A nanobody against archaeal RNA polymerase subunit Rpo5

The target was Rpo5, a subunit of the DNA-directed RNA polymerase of Archaea, with the sequence: MTDQKPKIQIKPSEHVLVPKHEIVGEEERRTILERYGIRPDQLPYILSSDPAAKEIGAQPGDIVKVTRRSQTAGVSIYYRYVVEG

The starting binder was a 125-residue nanobody (VHH), numbered here sequentially along the chain and not by an antibody scheme: QVQLVESGGGLVQAGGSLRLACIASGRISSTYTMAWFRQAPGKEREFVAAIKLRDGSTYYGESVKGRFTISRDNAKNTVYLQMNRLKPEDTAVYFCAAVDFKGDYALPPIMYEFWGQGTQVTVSS

Modelled complex:
Amino acid sequence: MTDQKPKIQIKPSEHVLVPKHEIVGEEERRTILERYGIRPDQLPYILSSDPAAKEIGAQPGDIVKVTRRSQTAGVSIYYRYVVEG
Amino acid sequence: QVQLVESGGGLVQAGGSLRLACIASGRISSTYTMAWFRQAPGKEREFVAAIKLRDGSTYYGESVKGRFTISRDNAKNTVYLQMNRLKPEDTAVYFCAAVDFKGDYALPPIMYEFWGQGTQVTVSS
């Protein structure tokens, strides 16, 4: 008899040890790049091997939106460019 | 984790000076850029100044160039903003921010990973 963990996964802690990572869709990608007049490779990097990037299936060339929550600063949202590594 | 704590804000008359400090707790590597942003009520955060910790390169927003000076003390994990000839338009909450980034340009706020709580600067006429 095999033990299986429940299908429900525990979400990352609000204490920002594991901020939420999401792959940016095409429309949002275009909007942020045009709004700030930047190329994707001018963003700070996240490696494709980073555990958070792997969890969401991010591939080199994607933009990842990161949502950090803290008790004192509230919510911050920032963006990273996925590179091979 | 990195925490940023600002200090040095307050009330000052136009033409006066203030010096803000941002103390980083935790491990900040030399590859970080640290910056000041400000936000007046009802407005978006505006870039003020940035400094690269590795080589001390500095960048300034056009509205503060020549009046504000950003500097660093890496031994104390502290960045300073010397604000001279203050104007009522400089009234805002000033935020310290940090990002691990090697680029040679001022960065929009969407790139900064760590933020402080902010310190109020009020310039009366």

The site on the target brought together helical residues (I32, R35, Y36, Q42), strand residues (R68, R69 and S76 to R80) and loop residues (I38, L43, P44 and S70 to A73). It offered hydrophobic and aromatic surface, backbone groups available for hydrogen bonding, and several positively charged arginines. All structures and effects described here came from a computer model's assessment of the interface, and none was measured.

The starting nanobody engaged this site mainly through CDR3. Its V99 and F101 lay against target P44, Y105 met Q42, and P108 rested on Y36. The stretch from I110 to F114 ran beside the target's strand residues, while framework residues Q1, E44 and Q117 reached target R68, R35 and T72, respectively. Each trial altered the current lead, meaning the best design up to that point, and was compared with it.

Trial 1 combined I110L, E113P and F114Q in CDR3, and the variant ranked lower than the starting design. The model could not place it on the target with confidence. In the lead, I110 lay against target Y36 and Y79 and shared a backbone hydrogen bond with Y79. E113 formed salt bridges with target R68 and R80 and a hydrogen bond with Y78, and F114 leaned on R68. Proline would remove the negative charge and constrain the backbone, and glutamine would remove an aromatic face, but the separate costs could not be told apart.

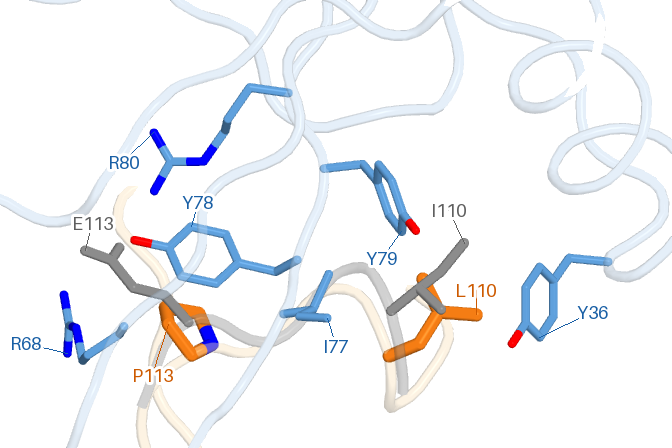
I110L and E113P near target Y36, R68, Y78, Y79 and R80, with old side chains in gray, new ones in orange and target residues in blue. The close-ups each come from a single predicted structure, whose polar contacts are dashed; the discussion ignores those that don't recur across predictions.

Trial 2 introduced F101H, Y105S and I110F, again in CDR3, and gave a predicted loss, with no reliable binding geometry. F101 had covered target P44, and Y105 had rested against Q42 while hydrogen bonding to its backbone. Histidine is more polar than phenylalanine, serine has far less reach than tyrosine, and a rigid ring at 110 needs more room than isoleucine. Any of these could have contributed, and the starting design remained the lead.

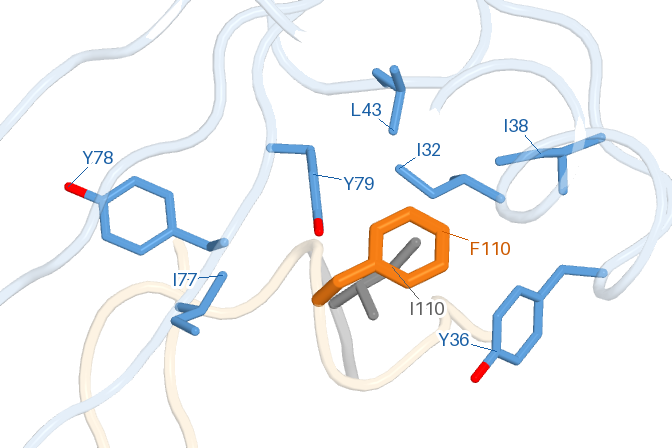
I110F among target I32, Y36, I38, L43 and Y79.

Trial 3 made the single CDR3 substitution V99L, and predicted affinity was much higher. Valine had been in contact with target P44, yet the longer leucine only grazed P44 and R80. Other contacts shifted: binder I110 gained target I32, binder Y105 moved its packing from Q42 to I38, and framework Q117 left T72. The benefit may therefore have come from a small resettling of the loop, since leucine's own contacts did not explain it. This variant became the current lead.

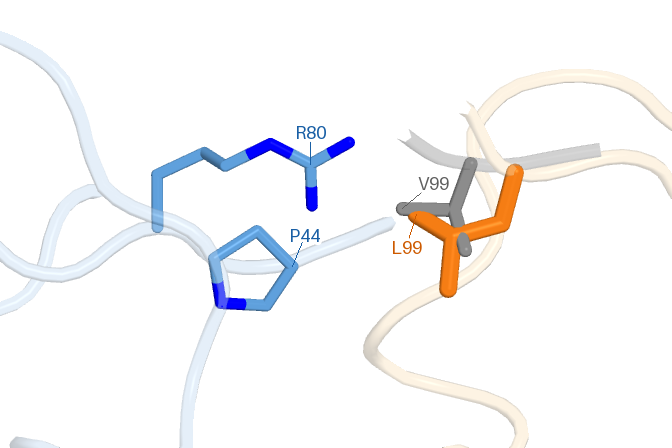
V99L beside target P44 and R80.

Trial 4 applied F101W, Y105K and I110F, which were strongly disfavored by the calculation and left the complex poorly defined. In the lead, F101 touched target L43 and P44, Y105 touched I38, and I110 was surrounded by I32, Y36, L43 and Y79. The variant put larger side chains at two hydrophobic contacts and a charge beside a third. Crowding and a mismatch in polarity were both plausible causes.

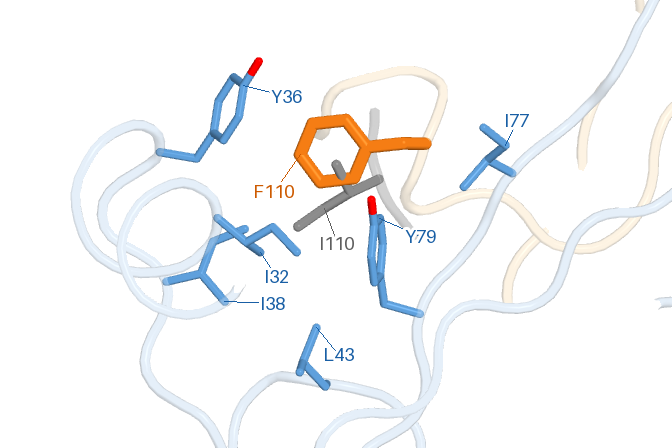
I110F with target I32, Y36, I38, L43, I77 and Y79.

Trial 5 tested I110M alone, and the result was a large predicted loss. The model no longer settled on a trustworthy arrangement of the two proteins. Methionine is hydrophobic and close to isoleucine in volume, but it is unbranched and more flexible. Isoleucine branches next to the backbone and suits an extended conformation, so it may both have fitted the pocket around target Y36 and Y79 and supported the backbone hydrogen bond to Y79. Hydrophobicity alone appeared insufficient here.

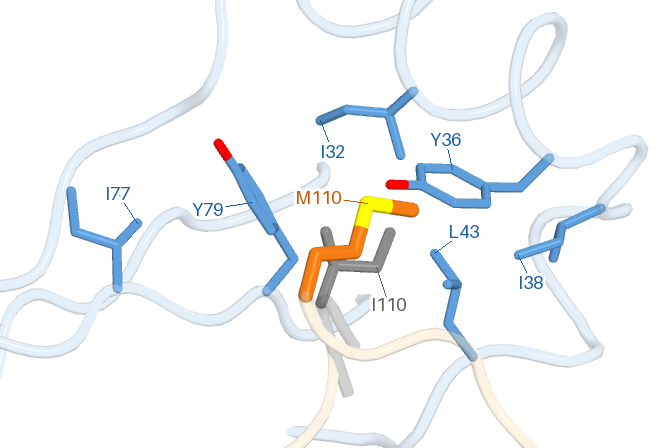
I110M near target I32, Y36, L43 and Y79.

Trial 6 changed the next residue with M111H, and the variant underperformed badly in silico. No dependable pose emerged. M111 had laid its side chain against target L43 and P44 while its backbone hydrogen bonded to R80. Histidine has the same backbone groups, so the likely difficulty was its rigid, polar ring, which would follow this nonpolar surface less well than a pliable methionine.

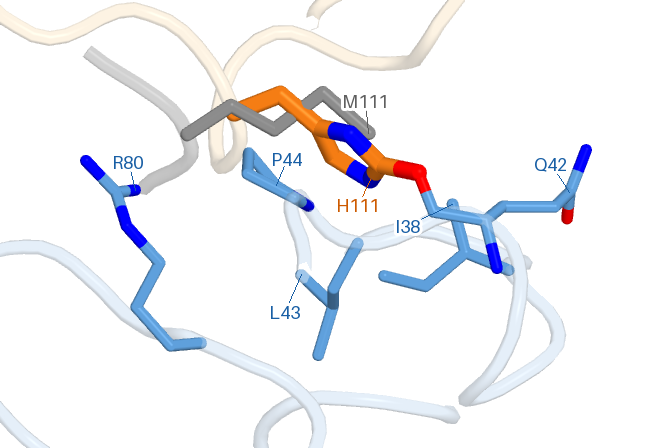
M111H near target Q42, L43, P44 and R80.

Trial 7 made the CDR3 substitution K102R, and the ranking was essentially unchanged. Neither lysine nor arginine kept a steady contact with the target. Exchanging one long, positive side chain for another outside the contact surface would be expected to matter little, and the lead kept K102.

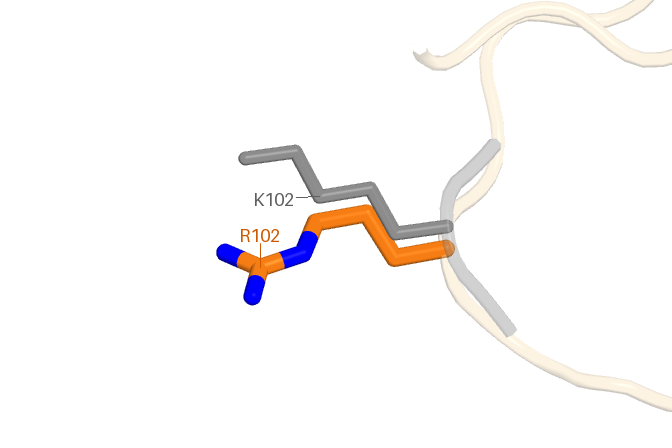
K102R, with no target residue close enough to be drawn.

Trial 8 joined T31D in CDR1 with D100R and I110T in CDR3, and predicted affinity was far lower. The variant's position on the target was uncertain. T31 and D100 had made no lasting target contact, whereas I110 had filled the hydrophobic pocket. Threonine keeps the branching of isoleucine but is smaller and carries a hydroxyl, which made it the most direct suspect. The charge changes at 31 and 100 could also have disturbed the loops.

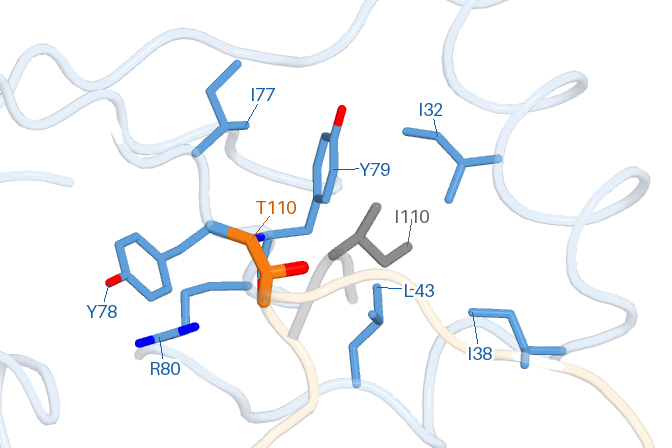
I110T with target I32, I38, L43 and Y79.

Trial 9 brought together L99V, F101Y and D104G in CDR3, and the variant outperformed the lead in silico. Y101 kept the ring contact with target P44, no longer lay against L43, and added a hydrogen bond to the backbone of Q42. Tyrosine suits such a spot because it offers a hydroxyl at the edge of a nonpolar ring. The restored V99 only brushed P44 and R80, as leucine had, position 104 stayed clear of the target, and binder Y105 lost its contact with I38. The new hydrogen bond was an attractive explanation, although F101Y was not tested alone. All three substitutions were carried forward, so leucine at 99, helpful earlier, was not required in this combination.

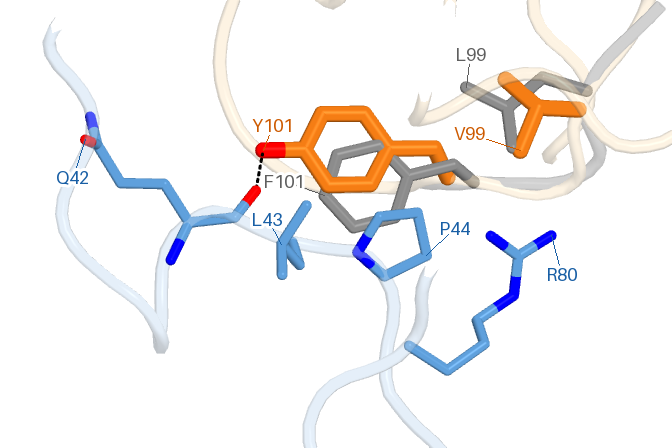
F101Y and L99V near target Q42, L43, P44 and R80.

Trial 10 combined T31S and T33D in CDR1 with Y105F in CDR3, and gave a predicted gain. None of these positions held a steady target contact before or after. Elsewhere, framework Q3 came to rest against target T72, and binder E113 lost its hydrogen bond to Y78. An indirect effect on loop shape or overall charge was possible, but the contacts gave no clear account of the gain. The variant became the current lead.

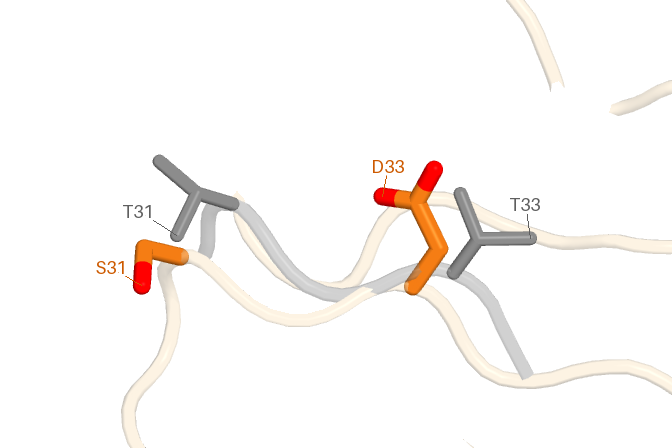
T31S and T33D, with no target residue within drawing range.

Trial 11 made the single CDR3 substitution P108T, which ranked lower. Threonine still touched target Y36, as proline had. Binder M111 even gained a contact with Q42, and E113 recovered its hydrogen bond to Y78. Proline restricts the backbone and stacks well against aromatic rings, so the loss may have reflected a looser loop or a poorer fit to Y36. Added contacts did not guarantee a better prediction, and P108 was retained.

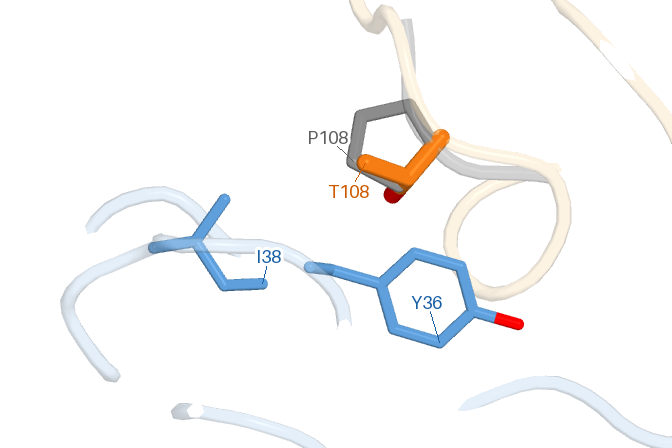
P108T beside target Y36 and I38.

Trial 12 paired S57R in CDR2 with Y101F and I110L in CDR3, and predicted affinity was much lower. Position 57 stayed out of contact. F101 still covered target P44 but, lacking the hydroxyl, made no hydrogen bond to Q42. L110 kept its contacts with Y36 and Y79, including the backbone hydrogen bond, but no longer reached I32. These two subtle losses were consistent with roles for the tyrosine hydroxyl and the shape of isoleucine, though neither was isolated and an effect of R57 could not be excluded.

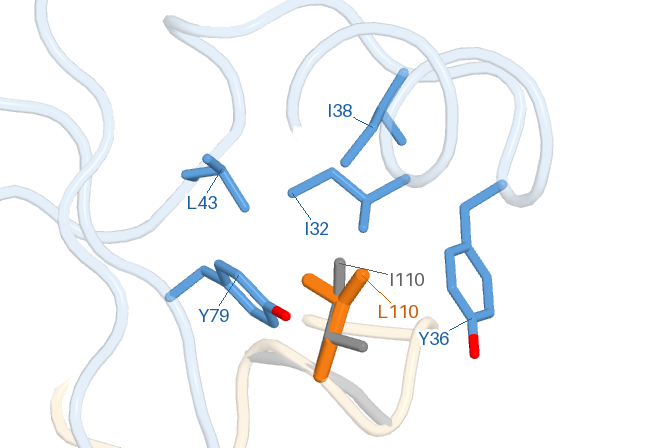
I110L among target I32, Y36, I38, L43 and Y79.

Trial 13 introduced P109L, E113K and F114M in CDR3, and the variant ranked far below the lead. It could not be docked convincingly. P109 had rested on target Y36, E113 had paired with R68 and R80, and F114 had lain against R68. Lysine at 113 would turn attraction to the arginines into repulsion, a likely cost on top of losing a rigid proline and an aromatic ring.

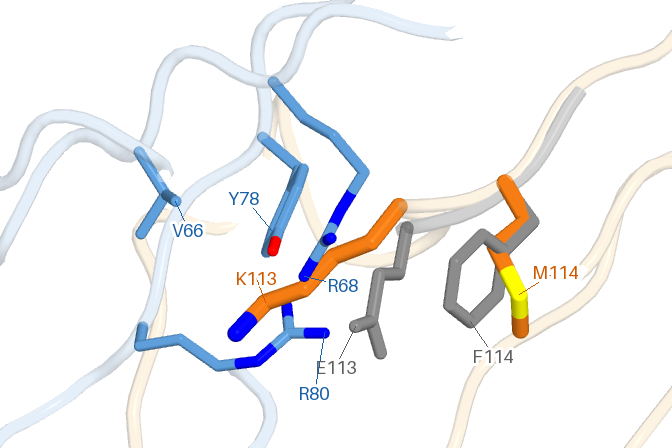
E113K and F114M, laid onto the earlier design's pose, near target V66, R68, Y78 and R80.

Trial 14 tested P108E, Y112R and F114I in CDR3, with a large predicted loss and no well-supported pose. Glutamate replaced the proline against target Y36, and isoleucine replaced the flat ring against R68. Y112 had only skimmed target Y78, but an arginine there would bring positive charge toward R68 and R80. Each change had a plausible cost, and the trial did not separate them.

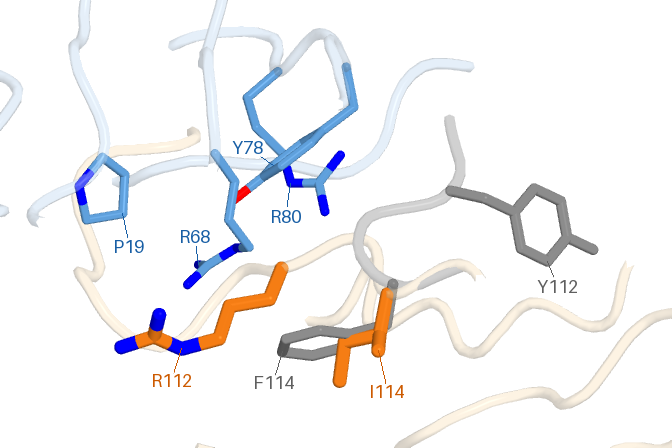
Y112R and F114I, superposed on the earlier design's pose, with target P19, R68, Y78 and R80.

Trial 15 made the CDR3 substitutions D100L, Y101S and I110Y, which the calculation strongly disfavored. The binding mode was unresolved. D100 had been at the very edge of target P44. Serine at 101 was probably too short both to cover P44 and to reach the Q42 backbone, while tyrosine at 110 presented a bulky, polar-tipped ring to a pocket that had accommodated isoleucine.

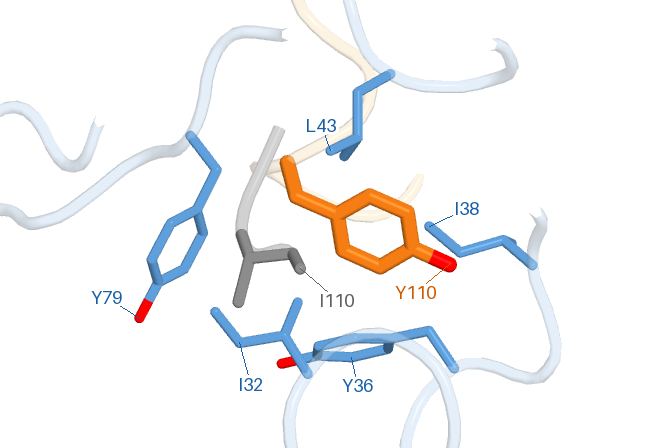
I110Y with target I32, Y36, I38, L43 and Y79.

Trial 16 combined D100L, P109V and E113I in CDR3, and the variant fell far short of the lead in silico. The model found no secure placement for it. Isoleucine at 113 could not form the salt bridges to target R68 and R80, and valine at 109 lacked the proline ring that had met Y36. Removing two acidic residues from a loop facing an arginine-rich site probably outweighed any added hydrophobic surface.

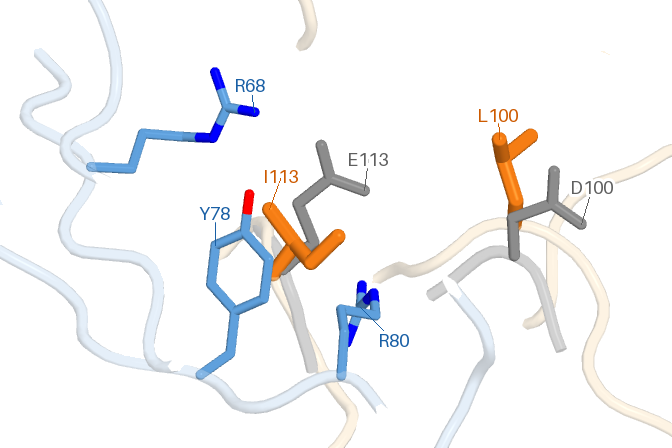
E113I and D100L, laid onto the earlier design's pose, with target R68, Y78 and R80.

Trial 17 applied Y101Q, I110T and Y112E in CDR3, and predicted affinity was far lower. Again the modelled complex was unreliable. Glutamine can donate hydrogen bonds but has no ring to lay over target P44, and threonine would put a polar group among I32, Y36 and Y79. Glutamate at 112 might have complemented the nearby arginines, but any such benefit did not rescue the combination.

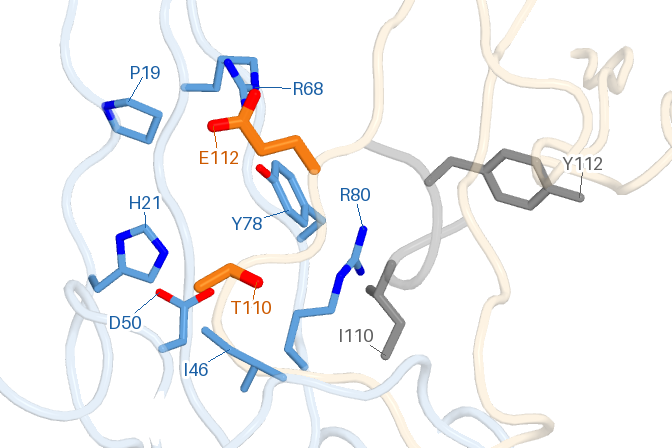
I110T and Y112E, superposed on the earlier design's pose, with target residues including R68, Y78 and R80.

Trial 18 brought together V99T, I110F and F114D in CDR3, giving a large predicted loss and an uncertain pose. V99 had made only glancing contact with target P44 and R80. Aspartate at 114 could in principle pair with R68, but it gave up the ring that had lain against that arginine. Phenylalanine at 110 may again have been too bulky, although it was never tested by itself.

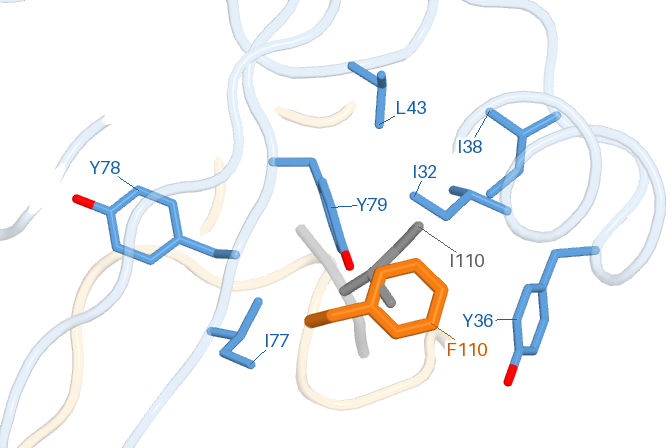
I110F near target I32, Y36, L43, Y78 and Y79.

Trial 19 introduced M111L, E113T and F114W in CDR3, and the variant ranked much lower. Its orientation on the target was not established. Leucine kept position 111 hydrophobic but offered a shorter, branched shape to target L43 and P44, and tryptophan enlarged the ring beside R68. Threonine removed the charge that had paired with R68 and R80, perhaps the most serious of the changes.

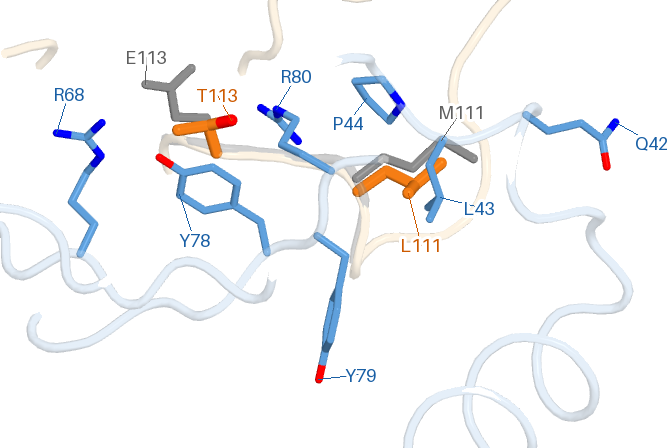
M111L and E113T, laid onto the earlier design's pose, near target L43, P44, R68, Y78 and R80.

The best design overall was the one from trial 10. It ranked far higher than the start, had a confidently modelled interface, and differed from the start by T31S, T33D, F101Y, D104G and Y105F, with valine restored at 99.

Its sequence was: QVQLVESGGGLVQAGGSLRLACIASGRISSSYDMAWFRQAPGKEREFVAAIKLRDGSTYYGESVKGRFTISRDNAKNTVYLQMNRLKPEDTAVYFCAAVDYKGGFALPPIMYEFWGQGTQVTVSS

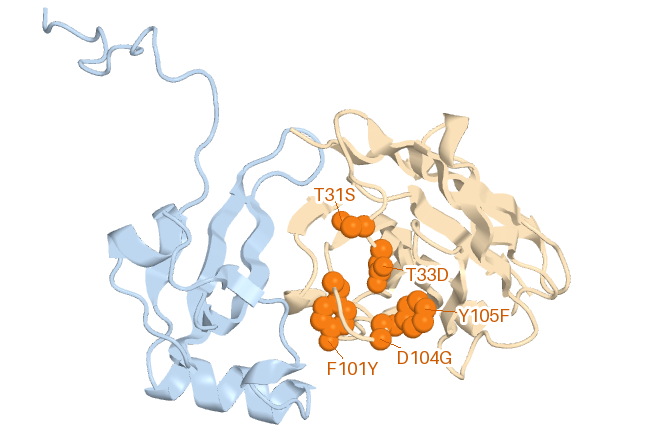
The whole final complex, with the target in pale blue, the binder in pale orange and the side chains that differ from the start as orange spheres.

For this target, the predictions favored a CDR3 that combined backbone hydrogen bonding with closely fitted hydrophobic side chains. Binder I110 sat among target I32, Y36 and Y79 and bonded to the Y79 backbone, while the flexible M111 covered L43 and P44 and bonded through its backbone to R80. Prolines at 108 and 109 met target Y36, and tyrosine at 101 supplied both a ring for P44 and a hydrogen bond to the Q42 backbone. The target's arginines were matched by binder E113, paired with R68 and R80, by the ring of F114 against R68, and by framework E44, paired with R35. Framework Q3, W115 and Q117 completed the interface around target Q71 and T72.

The calculations argued most directly against methionine at 110, histidine at 111 and threonine at 108, each of which lost on its own. They also disfavored every variant that otherwise replaced I110, removed the charge of E113 or changed F114, although those changes came in combinations. The predicted gains came from retaining that core while adjusting its margins, at positions 99 and 101 and, in combination, at residues with no steady target contact.